The target is a FeoA domain-containing protein from Bowdeniella nasicola.

Target sequence: MTLAQLIAAAPRRGLHRRLPAGSLRITDIDVVPAARLRVREMGLRVGQVIRIAQRGAFGGLVLAIGTSRVAIDRATAQHISVEEIQP

Starting nanobody, numbered sequentially along the chain: QVQLVESGGGLVQPGGSLRLSCAASGSTSSVLVYGWYRQAPGEQRESVASMYLLFGTDYADSVKGRFTISRDNAKNTVALQMNSLKPEDTAVYYCHAGAGSRSSFNDYWGQGTQVTVSS

Structure prediction before any mutation:
């Protein structure tokens, strides 16, 4: 499931409590070649654990990667696949 | 810690153009996304355009092909070029900056600039 699909499936209440609260693991990244190095250097790599910190506009997202924040556009969110991590 | 000041609003006829400008100051090196939002009377504030500084841009479907978000050479000014304006574009337009630090992410807003499209 991509980050974009995960957010589109979330209940719409208008409150930040509706973001997935748990950790996610990146399972696939299918970005254009020009973006691959940049994406990896920002910590967006297969196996990386992330959280969704905030919704951005138009399906954009702010991701938490350890102590860092990354803001990605909708197109990038459509090309990153994740799975939920269960306790 | 980020201050935003909009300019360039005004009255224009349908089909006309306007260019909005947003001057950013303060801790601008921490900004990850700039955007333009708008709010018509009695409506909720809605997203118009976003520029993710390390990635791409996104637009509302209603403005695609007509509006363009950009940064100028100074890098502390964000613009919204608005072409083929319609009465439905009438609103107060707000500049937005999303800035991140180690464990936080904050939203910053300008005071807004009025755009009125009327025949």
């Amino acid at each position: 499931m991509t980050l974009a699909q995960l957010i589109a499936a979330a209940p719409r209440r208008g409150l930040h409590r509706r973001l997935p609260a748990g950790s996610l693991r990146i399972t696939d990244i299918d970005v254009v070649p020009a973006a691959r190095l940049r994406v990896r250097e920002m910590g967006l790599r297969v196996g990386q654990v992330i959280r969704i910190a905030q919704r951005g506009a138009f399906g954009g997202l702010v991701l938490a990667i350890g102590t860092s924040r990354v803001a990605i556009d909708r197109a990038t969110a459509q090309h990153i696949s994740v799975e939920e991590i269960q306790p | 810690q980020v201050q935003l000041v909009e300019s360039g609003g005004g009255l224009v006829q349908p089909g006309g153009s306007l260019r909005l400008s947003c001057a950013a100051s303060g801790s601008t090196s921490s900004v990850l996304v700039y955007g333009w939002y708008r709010q018509a009377p009695g409506e909720q504030r809605e997203s118009v355009a976003s520029m993710y500084l390390l990635f791409g841009t996104d637009y509302a479907d209603s403005v695609k092909g007509r509006f363009t978000i950009s940064r100028d050479n100074a890098k502390n000014t964000v613009a919204l070029q608005m072409n083929s304006l319609k009465p439905e574009d009438t609103a107060v337009y707000y500049c937005h900056a999303g800035a991140g630090s180690r464990s936080s992410f904050n939203d910053y807003w300008g005071q807004g600039t009025q755009v009125t499209v009327s025949s």

All structures and effects described here were computed, and none has been confirmed by experiment.

Step 1 applied L32F/Y52L to the starting nanobody, which served as the reference, and computed binding went down. In the reference, L32 of CDR1 lay against target R69 and A71, while Y52 of CDR2 hydrogen-bonded to the target's A57 backbone and rested on A71, I72 and D73. Leucine has neither tyrosine's ring nor its hydroxyl, and phenylalanine may have crowded position 32. The variant could not be placed reliably, so these remained inferences.

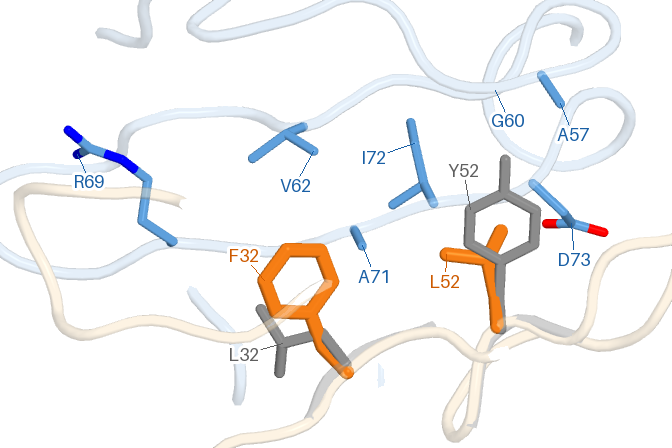
L32F/Y52L laid onto the earlier pose near target A57, R69, A71 and D73, with old side chains gray, new ones orange and target residues blue. The close-ups each come from a single predicted structure, whose polar contacts are dashed; only those that persist from model to model count as bonds in the text.

In step 2, Y59Q in CDR2 weakened the modelled interaction. The binder's Y59 had only grazed target F58, yet the variant had no dependable binding position. So marginal a contact did not explain the loss.

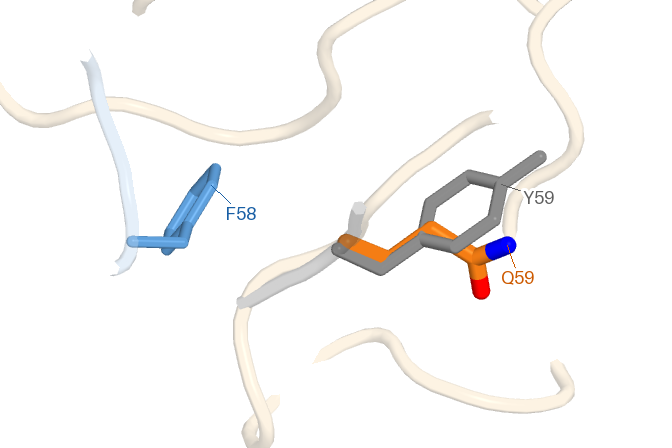
Y59Q laid onto the earlier pose, beside target F58.

Step 3 tried Y52F/Y59W, and computed binding fell. Phenylalanine kept a ring at binder position 52 but lacked the hydroxyl able to bond to the target's A57 backbone, while tryptophan added bulk at position 59. The predicted arrangement was uncertain, and either substitution could have been responsible.

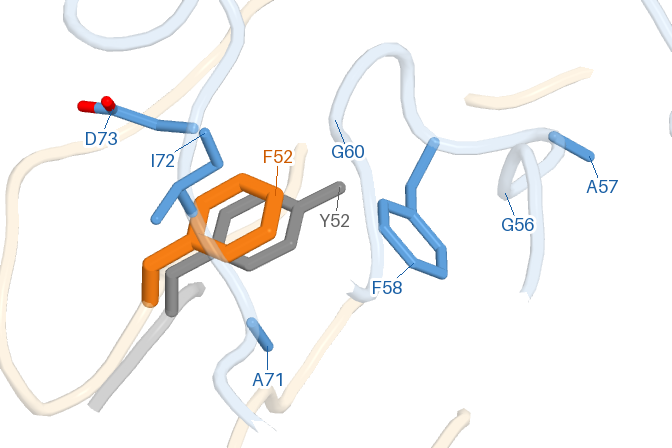
Y52F with target A57, A71, I72 and D73.

With F55R in step 4, the modelled interaction got weaker. F55 in CDR2 had nestled among target V39, M42, A71, I72, D73 and T76. The variant yielded no trustworthy complex, but a flexible, charged arginine was probably a poor replacement for a ring on this largely nonpolar patch, even with the target's acidic D73 nearby.

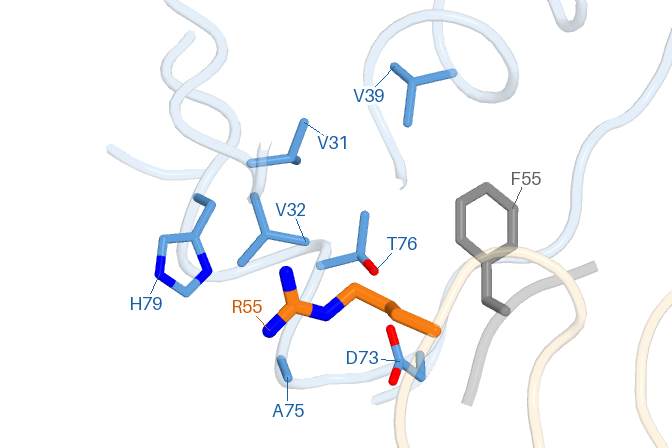
F55R with target V39, D73, A75 and T76.

Step 5 introduced G100A/S103G in CDR3, and computed binding rose sharply. Binder G100 had made no consistent contact, whereas A100 brushed target R69. G103 kept the backbone hydrogen bond that S103 had made to target R69 and added a main-chain to main-chain bond with target T67.

Elsewhere, binder S50 came against target F58, binder F105 reached target A71, and binder D58 formed a salt bridge with target R74, although binder L32 lost touch with R69. The loop may have settled into a better fit, but the gain could not be assigned to either substitution alone. This variant became the reference.

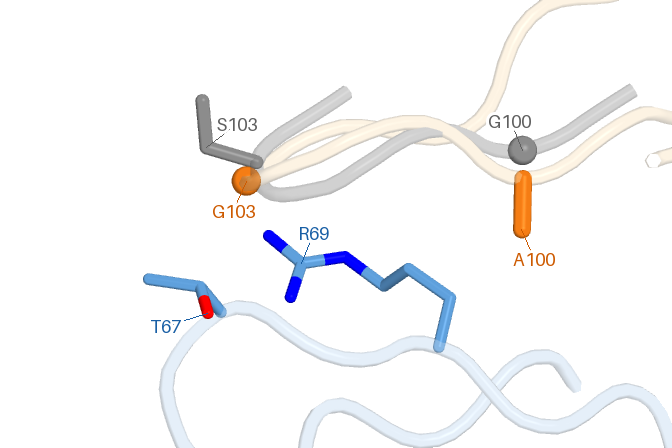
G100A/S103G with target T67 and R69.

R102Q/F105E, in step 6, made the modelled interaction much weaker. In the reference CDR3, R102 leaned on target T67, and F105 covered target Q54, V62, R69 and A71. Putting a carboxylate against the nonpolar V62 and A71 was plausibly costly, though the variant's position was unresolved and R102Q may have contributed.

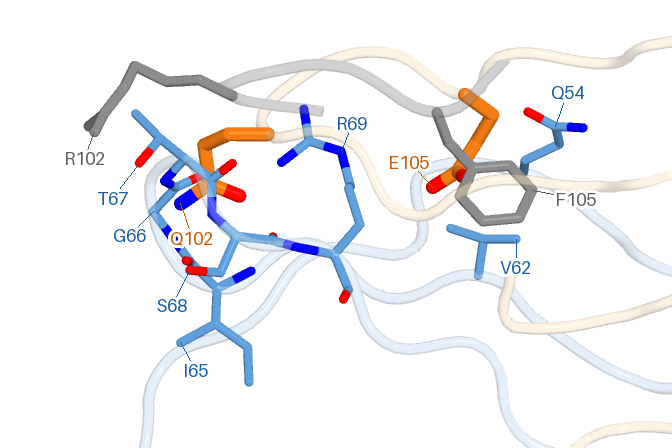
R102Q/F105E laid onto the earlier pose, near target Q54, V62, T67 and R69.

Step 7 tested Y52T/F55N, and computed binding dropped steeply. These neighbouring CDR2 rings had both lain over target A71, I72 and D73, with Y52 now also touching target G60. No reliable complex emerged. The smaller, polar threonine and asparagine probably could not cover the same surface.

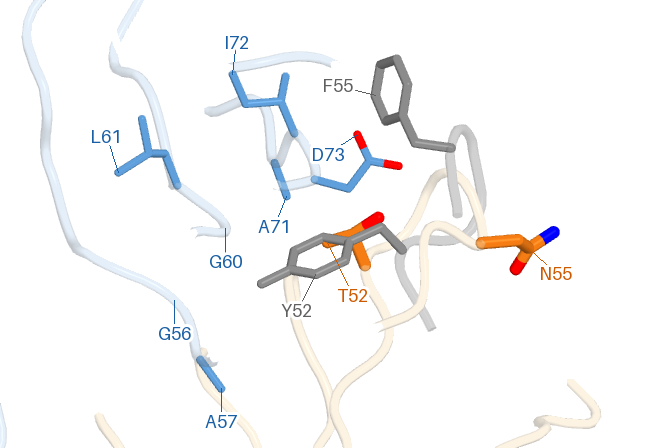
Y52T/F55N with target A57, G60, A71, I72 and D73.

In step 8, G103D left computed binding about the same, and the reference was kept. Binder D103 preserved the backbone hydrogen bonds to target T67 and R69 and also rested against T67. Those bonds use the binder's main chain, which may explain why aspartate could stand in for glycine. Its negative charge brought no evident benefit, despite the target arginine nearby.

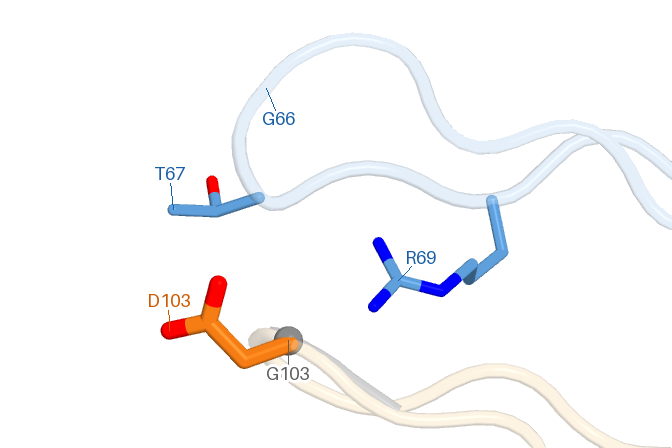
G103D with target G66, T67 and R69.

Step 9 combined Y59I/R102Y, and the modelled interaction weakened. Binder I59 still skimmed target F58, and binder Y102 lay on target T67 as the arginine had. The visible loss was elsewhere, between binder F105 and target A71. A small shift in how the nanobody sat might have been the cause, but the contacts at the substituted positions did not account for the result.

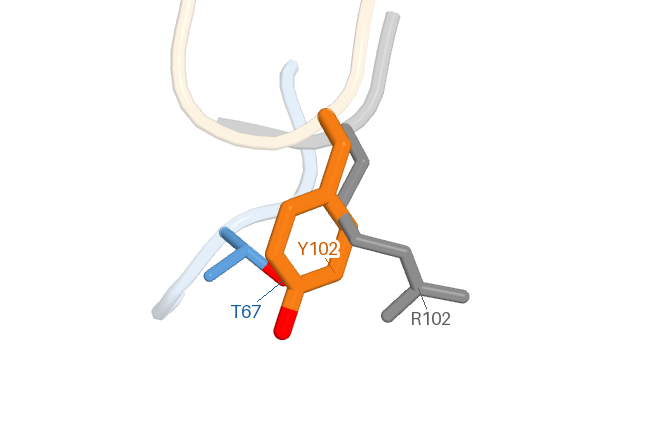
R102Y beside target T67.

Computed binding went far down with Y52N/G103T in step 10. Asparagine can form hydrogen bonds, but it lacks the reach and flat face with which binder Y52 met target A57 and the stretch from A71 to D73. The branched threonine may also have strained the CDR3 backbone beside target T67 and R69. With no credible placement of the variant, neither idea could be checked.

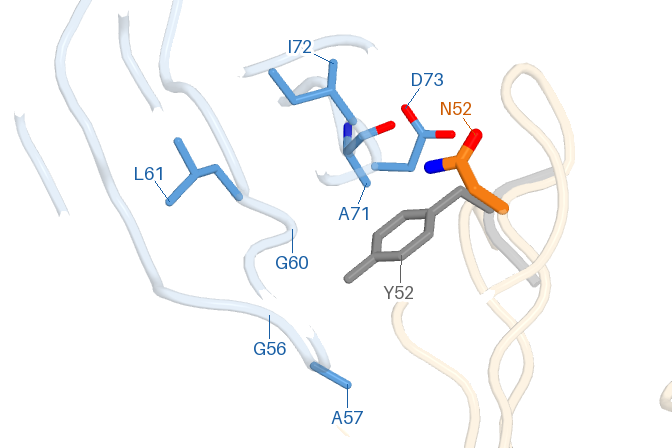
Y52N laid onto the earlier pose, near target A57, G60, A71 and D73.

Step 11 brought Y52F/G103H, which greatly weakened the modelled interaction. As in step 3, binder position 52 lost its hydroxyl and the complex became uncertain. That repetition was consistent with the hydrogen bond to target A57 mattering. However, a bulky histidine beside target T67 and R69 could also have done the damage.

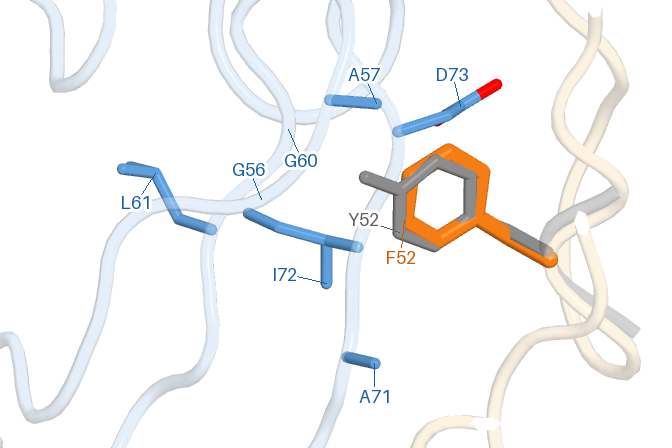
Y52F with target G56, A57, A71 and D73.

In step 12, A100P lowered computed binding. Proline pressed more fully on target R69 than the binder's alanine had, but binder R102 lost its contact with target T67, and the salt bridge from binder D58 to target R74 disappeared. Proline restricts the backbone, so it may have reshaped CDR3 at a cost greater than the local gain.

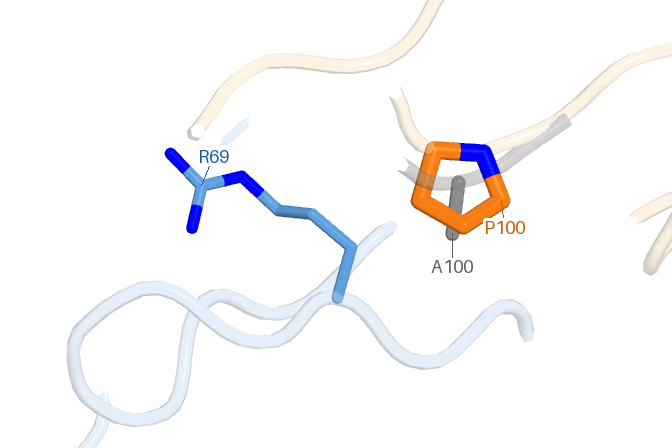
A100P beside target R69.

Step 13 paired S50D/S104G, and the modelled interaction became much weaker. S50 in CDR2 had sat against target F58, while S104 in CDR3 had only a glancing contact with target R69. The variant found no convincing position. A negative charge against an aromatic face could have been unfavorable, and a second consecutive glycine could have left CDR3 too loose.

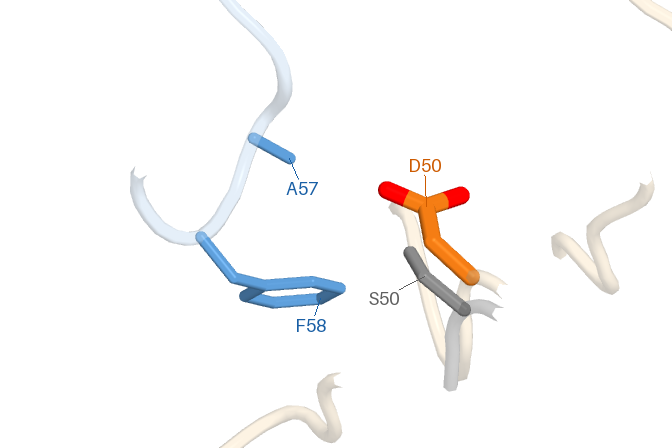
S50D with target A57 and F58.

L54Q/G103K followed in step 14, with a large fall in computed binding. L54 in CDR2 had rested on target R38 and M42 and bonded to R38 through its own backbone. Glutamine offered a less greasy partner for the methionine, while lysine at binder position 103 brought a positive charge towards target R69. Either might have hurt, and the predicted complex was too uncertain to tell.

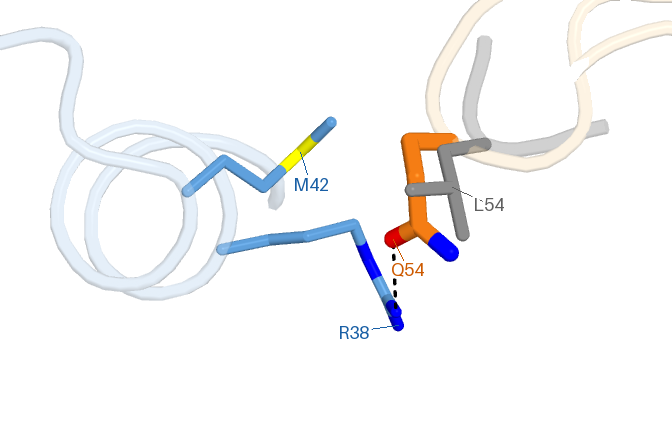
L54Q with target R38 and M42.

Step 15 made the single substitution L32Q, and the modelled interaction got much stronger. In the reference, binder L32 had simply lain against target V70 and A71. Q32 kept the contact with A71 and added hydrogen bonds to the target backbone at R69 and A71.

A glutamine amide can both donate and accept hydrogen bonds, so it probably satisfied exposed main-chain groups on this strand that leucine could only cover. The gain came despite the loss of the salt bridge between binder D58 and target R74. This variant became the reference.

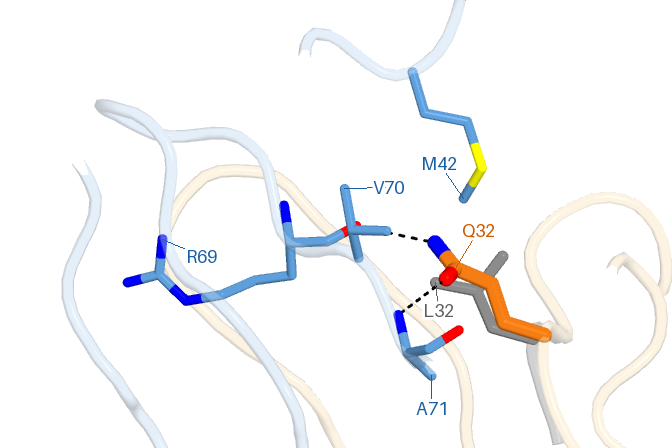
L32Q with target R69, V70 and A71.

With S50R/S104Y in step 16, computed binding went down. Binder R50 touched target A57 as well as F58, Y104 barely reached target R69, and binder A100 settled closer to R69. However, binder Y52 lost its hydrogen bond to the target's A57 backbone, and binder F105 came away from target Q54. The larger side chains seemed to gain contact at the expense of established interactions, though their separate effects were unknown.

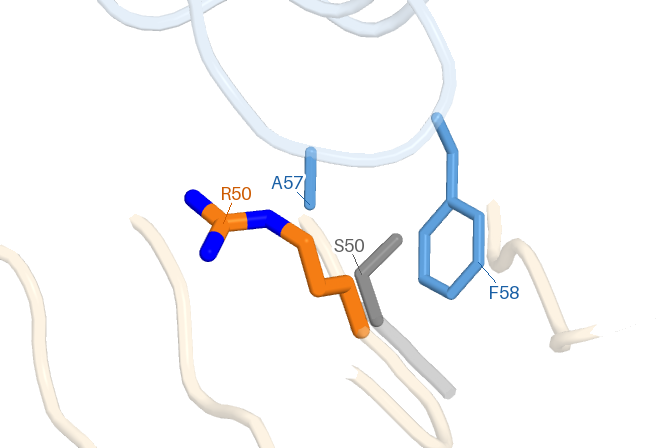
S50R with target A57 and F58.

In step 17, S101A made no appreciable difference to the modelled interaction, and the reference stayed. Both serine and alanine at this CDR3 position only skirted target T67 and R69, suggesting that the hydroxyl had been doing little. The salt bridge from binder D58 to target R74 returned without a net gain, another sign that it was not decisive.

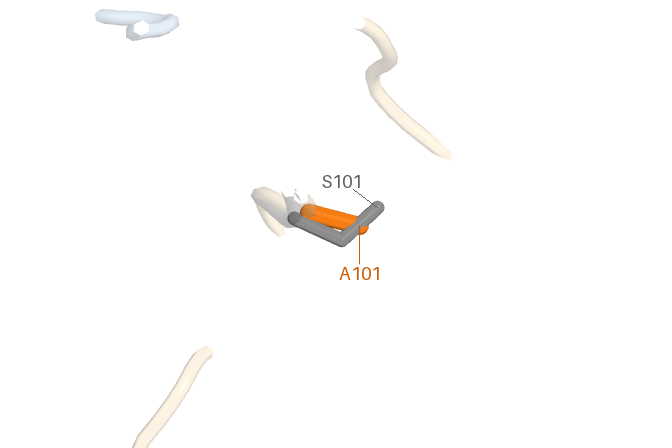
S101A, with no target residue close enough to be drawn.

Step 18 introduced L54F/D58Y in CDR2, and computed binding went up. Binder F54 kept the backbone hydrogen bond to target R38 and the contact with M42, and also lay against R38. Binder D58 had touched target F58 but sat close to the like charge of target D73. Y58 removed that pairing, rested on target F58, D73 and R74, and hydrogen-bonded to D73 and the A75 backbone.

Replacing a likely repulsion with a ring and a hydrogen-bond donor offered a reasonable explanation, although F54 may have shared the credit. Both substitutions were carried into the new reference.

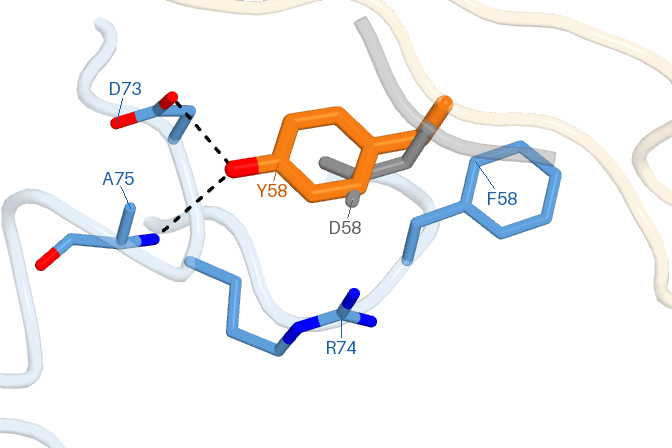
D58Y with target F58, D73, R74 and A75.

Step 19 tested Y52D/Y58K, and computed binding fell heavily. Both binder tyrosines had combined ring contacts with hydrogen bonds, Y52 to target A57 and Y58 to target D73 and A75. Aspartate at position 52 would put a negative charge near target D73, while lysine at 58 might pair with D73 but would also approach target R74. No dependable complex was predicted, so the two effects could not be separated.

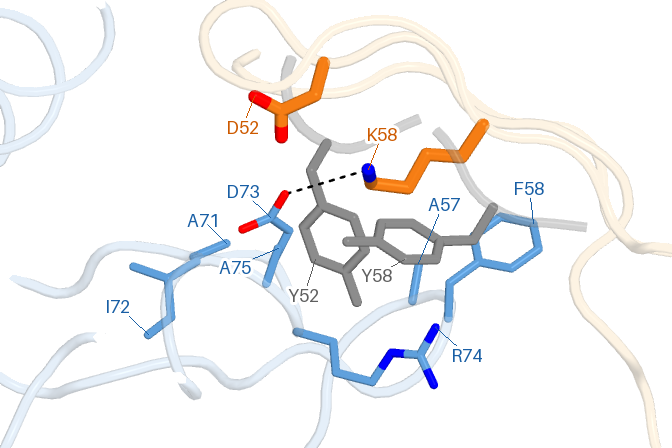
Y52D/Y58K with target A57, F58, D73, R74 and A75.

The best design overall was the reference from step 18, which carried L32Q/L54F/D58Y/G100A/S103G. Its interface was predicted with confidence, and its computed binding was far above that of the starting nanobody.

Final sequence: QVQLVESGGGLVQPGGSLRLSCAASGSTSSVQVYGWYRQAPGEQRESVASMYLFFGTYYADSVKGRFTISRDNAKNTVALQMNSLKPEDTAVYYCHAGAASRGSFNDYWGQGTQVTVSS

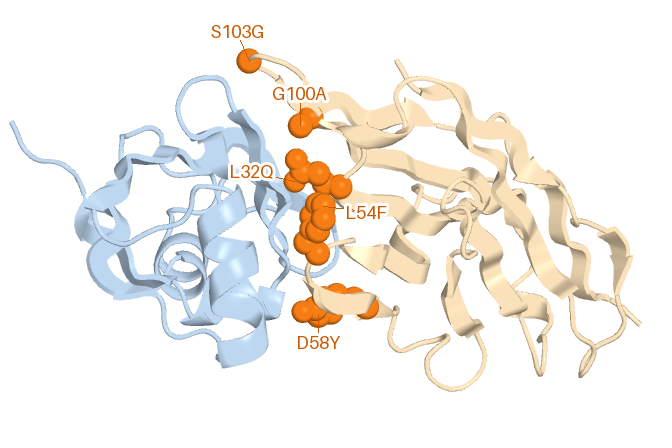
The whole final complex, with the target pale blue, the binder pale orange and the side chains that differ from the start shown as orange spheres.

For this target, the predictions favored an aromatic CDR2 surrounded by hydrogen bonds to the target's backbone. Binder F55 covered the patch around target V39, M42 and I72, and binder Y52 lay over A71 to D73 while bonding to A57. Every variant that replaced Y52 lowered computed binding, though each carried a second substitution. Favored as a pair were binder F54 against target R38 and M42, and binder Y58, a neutral ring with a hydroxyl, beside target D73 and A75.

Along the target strand from R69 to A71, the clearest single predicted gain came from a polar amide at binder position 32. In CDR3, the predictions favored A100 together with G103, whose backbone met target T67 and R69, and aspartate served about as well at 103. They also supported keeping the binder's F105 ring over target V62 and A71, its small S50 beside target F58, and Y59, whose role the contacts left unexplained.

The substitutions to avoid on predicted grounds were arginine at binder position 55, glutamine at 59 and proline at 100. Paired substitutions also argued against small or charged replacements for the interface rings, a charge at position 50, and threonine, histidine or lysine at 103. Added contact went with weaker modelled binding when it displaced the interactions already holding the loops in place.